# A nanobody against a GIY-YIG nuclease family protein

The surface this nanobody covers is a largely nonpolar patch, formed mostly by loops and the strands beside them. It belongs to a GIY-YIG nuclease family protein from Planctomycetota, and the sequence may represent just one domain. Every structure and every effect on binding described here is computed rather than measured.

Target sequence: MENSGIYFITCECFGAKFVKVGRSTDVASRRRELQCGCPFELVIEYVQPVDEEEAIMQERRYRAKLRSLLQRIQQADAWQLSASENLMPRWFPFVGEIEAHVLELKNEESPESSVATDQQAMLF

Starting nanobody: QVQLQESGGGLVQAGGSLRLSCAASGNTSNINAYGWYRQAPGKEREFVAGIVAGLTNYADSVKGRFTISRDNAKNTVYLQMNSLKPEDTAVYYCAAVNDDLTALYWGQGTQVTVSS

Folding the sequences together gives this model.
């Protein structure tokens, strides 16, 4: 697994999975730092290798994408929540379209991936 | 800086119902996730139910019988326990975590005893 770039880290909290997106030049070290302060086991789901200059913009793009997918999940009447009470500011629920998006990114890094996936459309 | 106080435990006959409450106090503005755990004598503490950012989750052994809910105005989380079985006998603990997942808080526990 790549150790530098955009990371997607998950945890399970009270039966629900969440994902955090960030950037690091040493993702293994970053996970250990986060783990020190977190009572739940953290898992590196995916690291997209990018250089540092691209990483800032790519992190912003992924975070914006996840926020837009979260809004769609909240609007779908699947959640009986107020918007302010439903947000974990740094963590996104790892369900539905959010989960699907992250897993599609992982599968594109797989040598066996032959599914026709429009990566450009999913990133925007 | 967050204190959790459970209440509502007690003795009940099999088939009966109890409602547990967990009142949160202190710096609760950043608390958006709650869970219920239980520990029977000689066993490890196990997950029962959770409510995190509006998502509810249940252990398989309690699905359909227990319901977790939250009253944000009262900073209180509930566990409605129906169709109780002797196997549900345990100390029930409320847990809460802050919204960046860096602090985990536990209550002192409340005893639930289900007689056959």
């Amino acid at each position: 697994m790549e150790n530098s770039g955009i990371y997607f880290i998950t945890c399970e909290c009270f039966g629900a999975k969440f994902v955090k997106v960030g950037r690091s030049t040493d993702v293994a070290s970053r996970r250990r730092e986060l783990q020190c302060g977190c009572p739940f086991e953290l898992v590196i789901e995916y690291v997209q290798p990018v250089d540092e200059e691209e990483a800032i913009m790519q992190e912003r793009r992924y975070r914006a994408k996840l926020r837009s997918l979260l809004q769609r999940i909240q609007q779908a009447d699947a959640w009986q929540l107020s918007a302010s009470e439903n947000l974990m500011p740094r963590w996104f629920p790892f369900v539905g379209e959010i989960e699907a998006h992250v897993l599609e990114l992982k599968n594109e890094e797989s040598p066996e991936s032959s599914v026709a996936t429009d990566q450009q459309a999913m990133l925007f | 800086q967050v204190q959790l106080q459970e209440s509502g435990g007690g003795l009940v006959q099999a088939g009966g119902s109890l409602r547990l409450s967990c009142a949160a106090s202190g710096n609760t503005s950043n608390i958006n996730a709650y869970g219920w755990y239980r520990q029977a004598p000689g066993k490890e503490r196990e997950f029962v139910a959770g409510i995190v950012a509006g998502l509810t989750n249940y252990a398989d052994s309690v699905k359909g019988r227990f319901t977790i809910s939250r009253d944000n105005a009262k900073n209180t989380v509930y566990l409605q326990m129906n169709s109780l079985k002797p196997e549900d006998t345990a100390v029930y603990y409320c847990a809460a975590v802050n919204d960046d997942l860096t602090a985990l808080y536990w209550g002192q526990g409340t005893q639930v005893t289900v007689s056959s």

Numbering runs sequentially along each chain and follows no antibody scheme. At the start, binder Ala33, Tyr37, Phe47, Val52, Ala95, Val97 and Leu104 surround target Phe14, while binder Leu101 lies against target Phe40, Met88 and Trp91. Each variant is built on and compared with the working design, meaning the best so far. All mutations are in the binder.

## The base of CDR3 and target Phe14

Does Val97Ala make this a better or a worse binder?

Prediction: A better binder. Alanine at this CDR3 position keeps valine's contacts with target Phe14 and Phe40. Elsewhere, binder Asn57 gains a hydrogen bond to the backbone of target Gly15, and binder Leu101 reaches target Cys13. Removing valine's branches may let the two surfaces settle together. The mutation joins the working design.

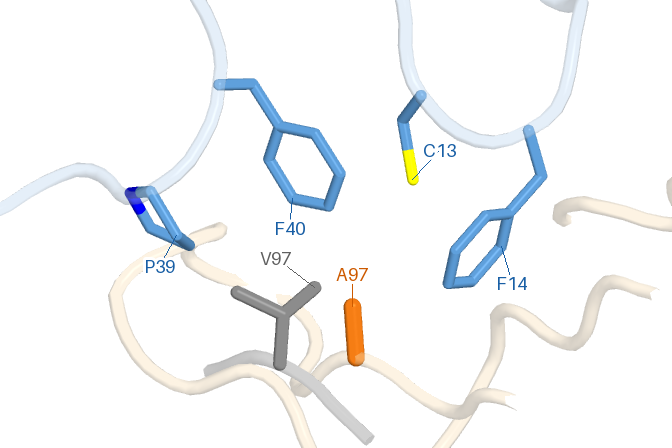
Val97Ala near target Cys13, Phe14, Pro39 and Phe40, with the old side chain gray, the new one orange and target residues blue, as in all the close-ups. Throughout, dashed lines are the polar contacts of just the one model drawn; some don't hold up in repeat predictions, and the text doesn't count them.

How does Ala95Trp affect the thermodynamic favourability of binding?

Prediction: It falls sharply. Ala95 rests against target Phe14, and with tryptophan there the binder has no reliable modelled placement. The large double ring probably takes space that Phe14 needs. Alanine stays.

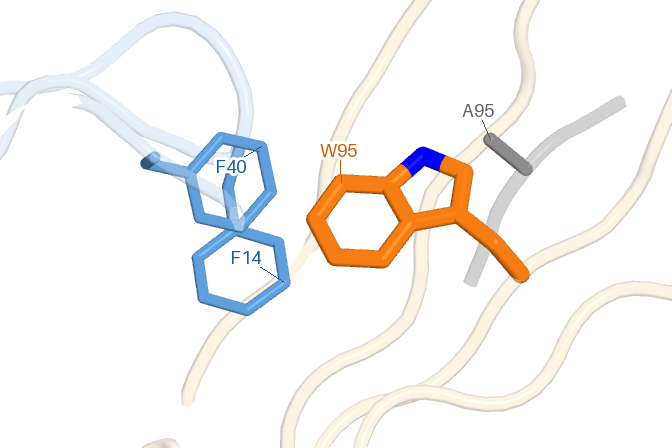
Ala95Trp with target Phe14 and Phe40.

## The tip of CDR3 and the neighbouring CDRs

Is Leu101Tyr with Thr102Leu a good or a bad idea for binding?

Prediction: A bad idea, with a large drop in expected affinity. At the CDR3 tip, Tyr101 gives up leucine's contacts with target Cys13, Phe40 and Trp91 and only grazes Gly37 and Cys38. Leu102 meets target Cys11, Cys38 and Trp91, whereas threonine lay on Gly37.

The whole binder shifts, losing the hydrogen bond from its Asn57. New interactions, including a salt bridge between binder Asp100 and target Arg90, apparently do not compensate. Neither mutation is kept.

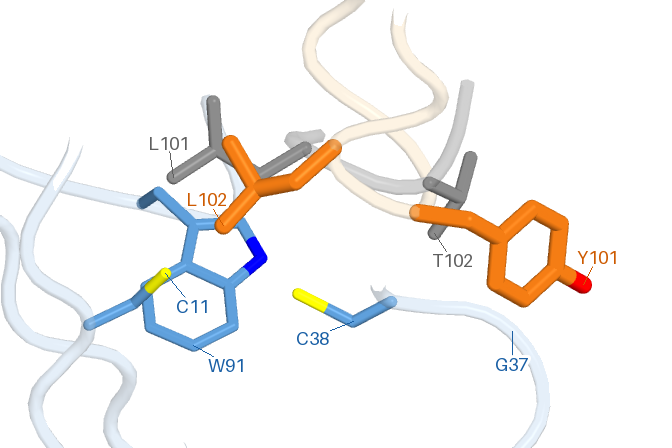
Leu101Tyr and Thr102Leu near target Cys11, Gly37, Cys38 and Trp91, with the old binder laid onto the new pose.

What impact do Ala53Arg and Leu101Asn have on binding strength?

Prediction: Binding strength decreases. Position 53 in CDR2 makes only glancing contact as either alanine or arginine, in both cases near target Leu81. Asn101 holds on to target Phe40 but loses Cys13 and Trp91. A polar amide plausibly suits this greasy site less than leucine does, although the arginine may also contribute. Both are set aside.

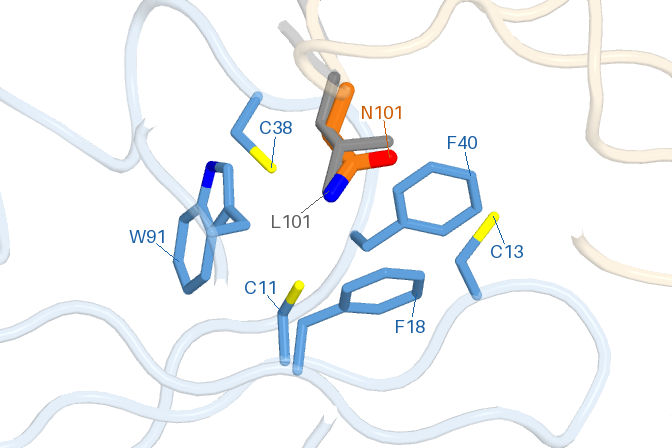
Leu101Asn among target Cys11, Cys13, Phe18, Cys38, Phe40 and Trp91.

Is the nanobody a better or a worse binder with Gly35Val?

Prediction: A much worse binder. Gly35 in CDR1 only brushes target Phe14, yet the valine variant yields no dependable pose. Glycine's lack of a side chain may be what leaves room for the target's ring, or valine may disturb the nanobody's own packing. Glycine remains.

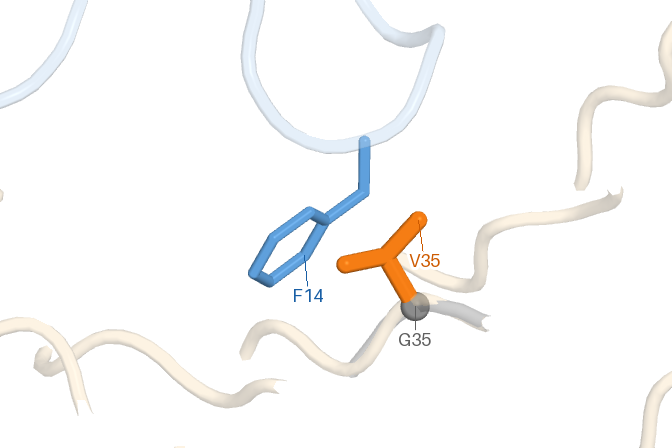
Gly35Val beside target Phe14, with the variant laid onto the earlier design's pose.

What happens to the favourability of binding with Asn57Ser and Leu101Phe?

Prediction: It goes up. Ser57 in CDR2 preserves asparagine's packing and backbone hydrogen bond with target Gly15. Phe101 keeps leucine's partners, target Cys13, Phe40 and Trp91, and adds Cys11, Phe18 and Met88. Binder Leu104 also reaches target Phe40.

A flat, nonpolar ring is a natural match for this pocket of aromatic and sulfur-containing side chains. That makes phenylalanine the likelier source of the gain, though the pairing prevents firm credit. Both mutations enter the working design.

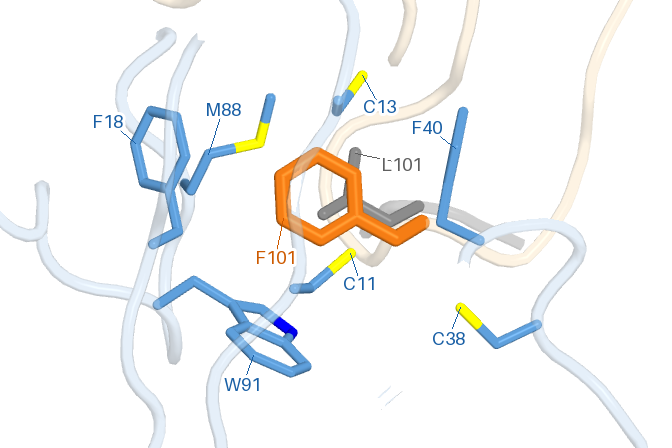
Leu101Phe among target Cys11, Cys13, Phe18, Phe40, Met88 and Trp91.

## CDR1, CDR2 and the target's Trp79 to Leu87 stretch

Leu55Ser plus Thr102Ile: a good or a bad idea for binding?

Prediction: A bad idea, as modelled binding drops steeply. Leu55 in CDR2 lies against target Trp79, while serine finds no lasting partner. Ile102 touches target Gly37 just as threonine does. Binder Ala53 picks up Trp79, but binder Val52 loses target Cys13 and binder Asp99 loses target Pro89. Taking leucine off the tryptophan is a plausible cost, though the isoleucine could matter too. The pair is dropped.

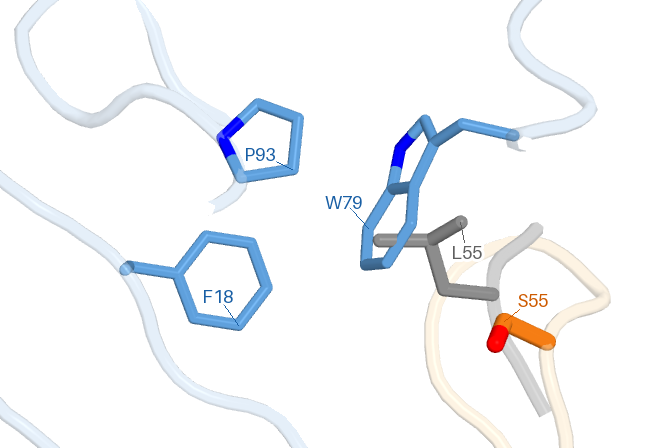
Leu55Ser with target Phe18, Trp79 and Pro93.

What does Ala53Phe do to binding strength?

Prediction: Binding strength is essentially unaffected. Alanine touches target Leu87. Phenylalanine instead meets target Phe18 and Leu81, and its backbone forms a hydrogen bond with Trp79. Meanwhile, binder Asp99 and Phe101 lose target Pro89 and Met88 respectively, so gains and losses may cancel. The working design keeps alanine.

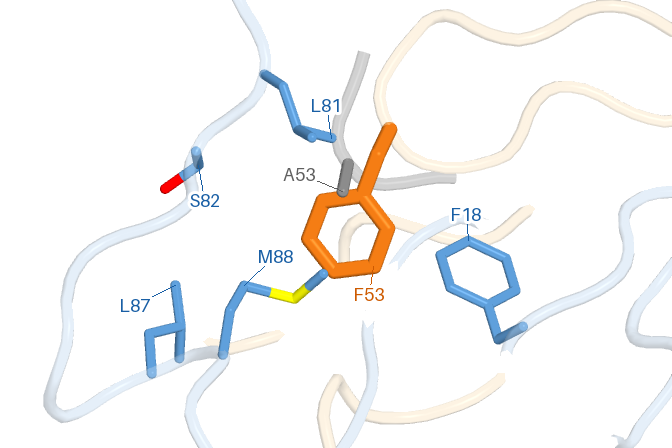
Ala53Phe near target Phe18, Leu81, Ser82, Leu87 and Met88.

Would Asn32Leu give a better or a worse binder?

Prediction: A worse binder. Asn32 in CDR1 packs against target Asn86 and forms a hydrogen bond to its backbone. Leucine's side chain cannot make that bond and rests on target Leu87 instead. CDR3 also loses touch with target Met88 and Pro89. This edge seems to favour a polar link over extra nonpolar surface, and asparagine is retained.

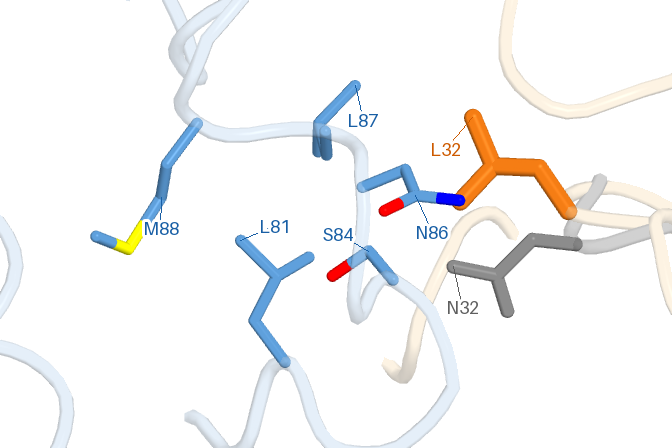
Asn32Leu beside target Leu81, Ser84, Asn86, Leu87 and Met88.

## CDR3 and the pocket around target Phe40 and Trp91

How is the favourability of binding affected by Ala96Asp and Phe101Tyr?

Prediction: It goes down a long way. Position 96 in CDR3 hardly meets target Phe14 as either residue, and Tyr101 keeps all of phenylalanine's partners except target Phe18. Such small contact changes do not explain the size of the loss. Burying a hydroxyl in the pocket or placing a charge at the base of CDR3 could each be costly. Neither is adopted.

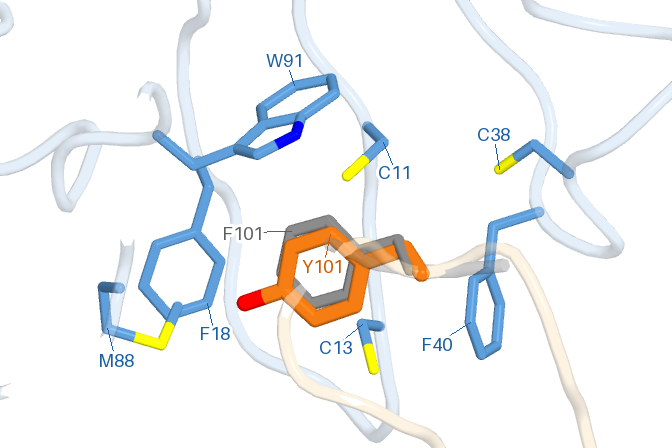
Phe101Tyr among target Cys11, Cys13, Phe18, Phe40, Met88 and Trp91.

Are Asp99Met and Phe101Met together a good or a bad idea for binding?

Prediction: A bad idea, since computed affinity falls. Position 99 in CDR3 trades target Pro89 for Leu87. Met101 reaches most of the pocket but loses target Met88. A flexible chain may fill the space less snugly than a rigid ring, although the two effects cannot be separated. The working design is unchanged.

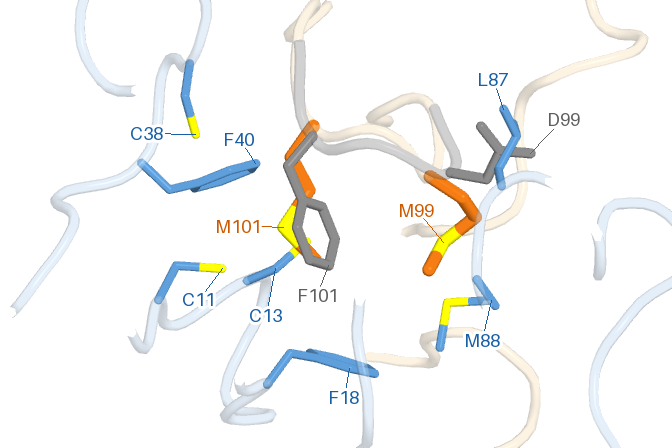
Phe101Met and Asp99Met near target Cys11, Cys13, Phe18, Phe40, Leu87 and Met88.

What is the impact of Ala103Ser on binding strength?

Prediction: Binding strength stays about the same. Both side chains at this CDR3 position merely skim target Pro39, so the added hydroxyl probably has little to gain or disrupt. Alanine stays.

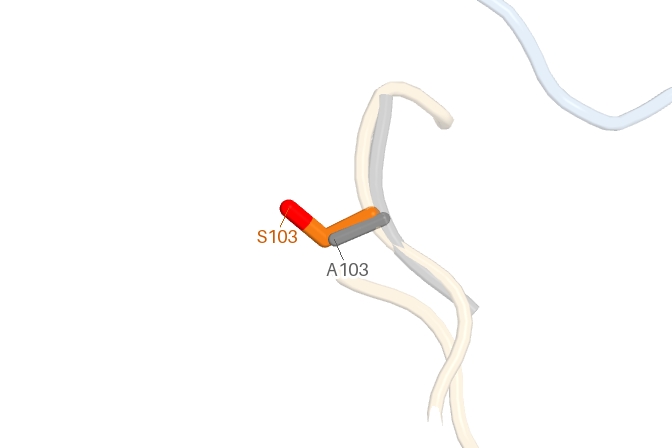
Ala103Ser, with no target residue close enough to be drawn.

Do Tyr34Leu and Phe101Ala turn this into a better or a worse binder?

Prediction: A far worse binder. Position 34 in CDR1 is in marginal contact with target Phe14 before and after. Ala101 retains target Phe40 and Met88 but no longer reaches Cys11, Cys13, Phe18 or Trp91. An underfilled pocket is the most visible explanation, though losing Tyr34 might also unsettle the nanobody. Both mutations are discarded.

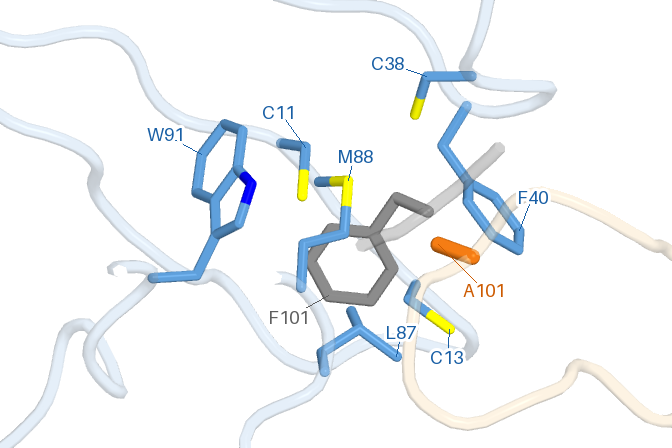
Phe101Ala among target Cys11, Cys13, Phe40, Met88 and Trp91.

## The target's Phe14 and Gly15 loop and its surroundings

How does the favourability of binding respond to Ser57Phe?

Prediction: It hardly changes. Phenylalanine gives up serine's hydrogen bond to target Gly15 but packs against Gly15 and Ala16. Binder Tyr37 gains a hydrogen bond to the backbone of target Phe14, and binder Ala53 gains one to target Gln74, while binder Leu55 leaves target Trp79. The serine's bond therefore seems replaceable, but without a net gain Ser57 stays.

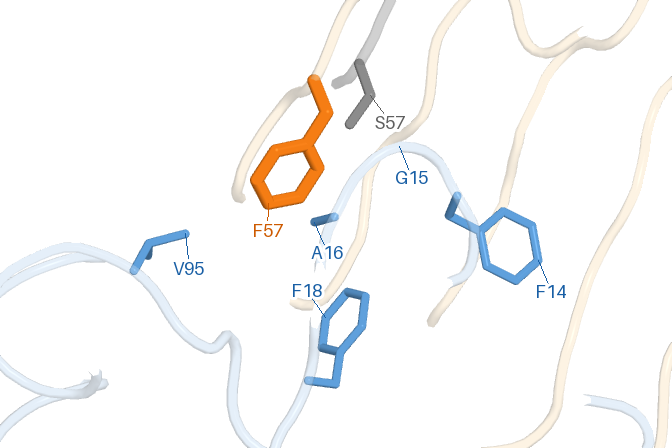
Ser57Phe near target Phe14, Gly15, Ala16 and Phe18.

Is combining Ala95Gly with Leu104Tyr a good or a bad idea for binding?

Prediction: A bad idea, with weaker binding expected. Gly95 scarcely touches target Phe14, which alanine packs against. At the end of CDR3, Tyr104 keeps target Pro39 and Phe40 and adds Gly37 and Cys38, but also lets go of Phe14. Both mutations thus loosen the enclosure of that ring, which may outweigh new contacts at the periphery. Neither is carried forward.

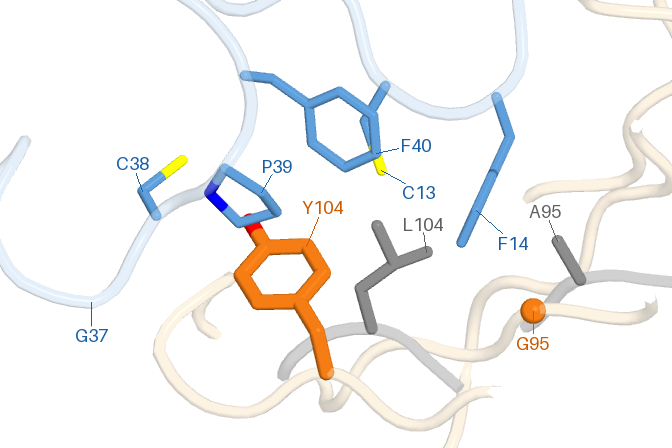
Leu104Tyr and Ala95Gly near target Phe14, Gly37, Cys38, Pro39 and Phe40.

What effect does Phe101Gln have on binding strength?

Prediction: Binding strength decreases greatly. Glutamine keeps target Phe40 and Met88 but loses Cys11, Cys13, Phe18 and Trp91, and binder Asp99 slips off target Pro89. As a lone mutation, this is the clearest evidence that position 101 matters, probably because a polar amide cannot replace a nonpolar ring here. Phenylalanine is kept.

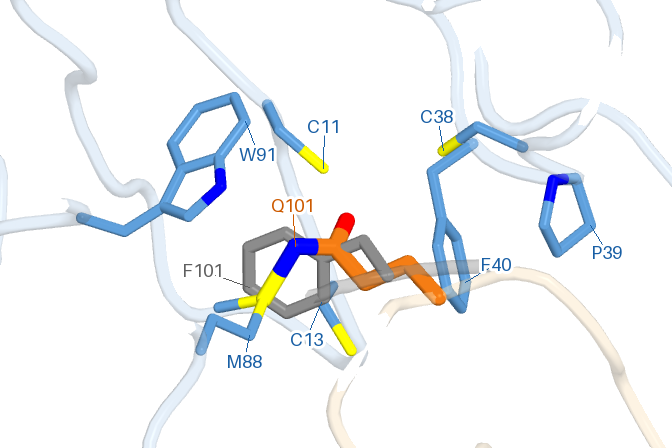
Phe101Gln among target Cys11, Cys13, Pro39, Phe40, Met88 and Trp91.

With Ser57Lys and Ala97Tyr, is this a better or a worse binder?

Prediction: A much worse binder. Lys57 loses the hydrogen bond to target Gly15 but reaches Trp79 and forms a salt bridge with Asp77. Tyr97 keeps target Phe14 and Phe40 and adds Leu87. However, binder Ala95 loses Phe14, and binder Val52 loses target Cys13 and Ala16. Since alanine also outperforms valine at 97, crowding by tyrosine is a reasonable suspect, without clearing the lysine. Both are left out.

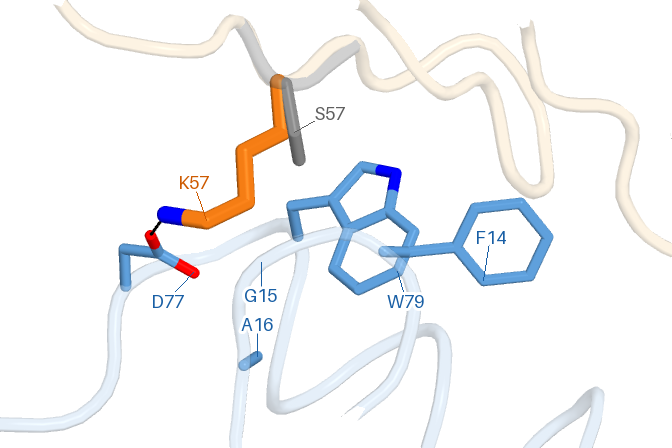
Ser57Lys near target Gly15, Ala16, Asp77 and Trp79, with the old binder laid onto the new pose.

How do Gly35Leu and Asp99Gln affect the favourability of binding?

Prediction: It drops steeply. In the working design, Gly35 sits at the edge of target Phe14 and Asp99 rests on target Pro89, but the variant cannot be placed on the target with confidence. This echoes Gly35Val and suggests that bulk at 35 is poorly tolerated, while the effect of Gln99 remains unknown. The working design stands.

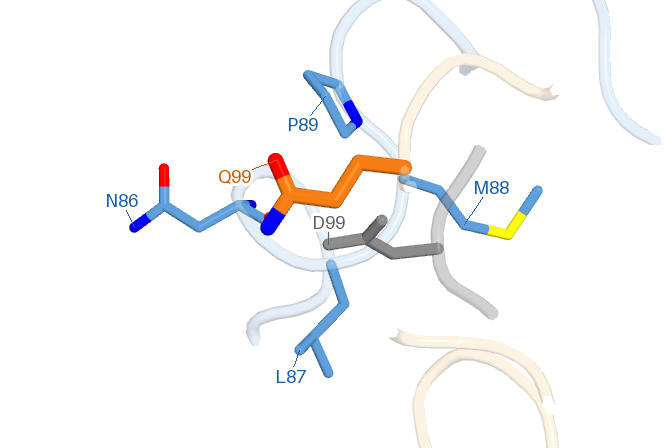
Asp99Gln with target Asn86, Leu87, Met88 and Pro89.

## What this target wants from a binder

The best design carries Val97Ala, Asn57Ser and Leu101Phe. It is predicted to bind far better than the starting nanobody, although its modelled interface is only moderately certain.

Final nanobody: QVQLQESGGGLVQAGGSLRLSCAASGNTSNINAYGWYRQAPGKEREFVAGIVAGLTSYADSVKGRFTISRDNAKNTVYLQMNSLKPEDTAVYYCAAANDDFTALYWGQGTQVTVSS

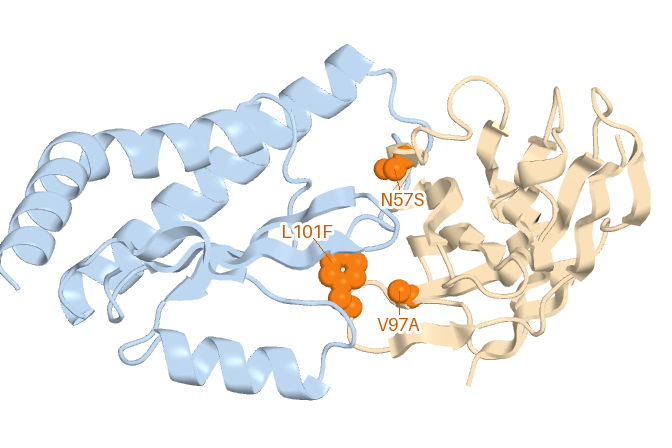
The whole final complex, with the target pale blue, the binder pale orange and the side chains that differ from the start as orange spheres.

The predictions favour a two-way nonpolar fit. In one direction, target Phe14 nestles among binder Ala33, Tyr37, Phe47, Val52 and Leu104, with small residues leaving it room: glycine at 35 and alanine at 95 and 97. In the other, binder Phe101 fills the pocket of target Cys11, Cys13, Phe18, Phe40, Met88 and Trp91. Every variant with a smaller, more flexible or more polar residue at 101 fares worse, though most carry a second mutation.

Around this core, the predictions favour keeping binder Asn32 for its hydrogen bond to target Asn86 and, less certainly, binder Leu55 against target Trp79. Binder positions 53, 57 and 103 tolerate some variation. The main things to avoid are bulk at 35, 95 and 97, polar groups at 101, and trading the central fit for extra contacts or salt bridges at the rim.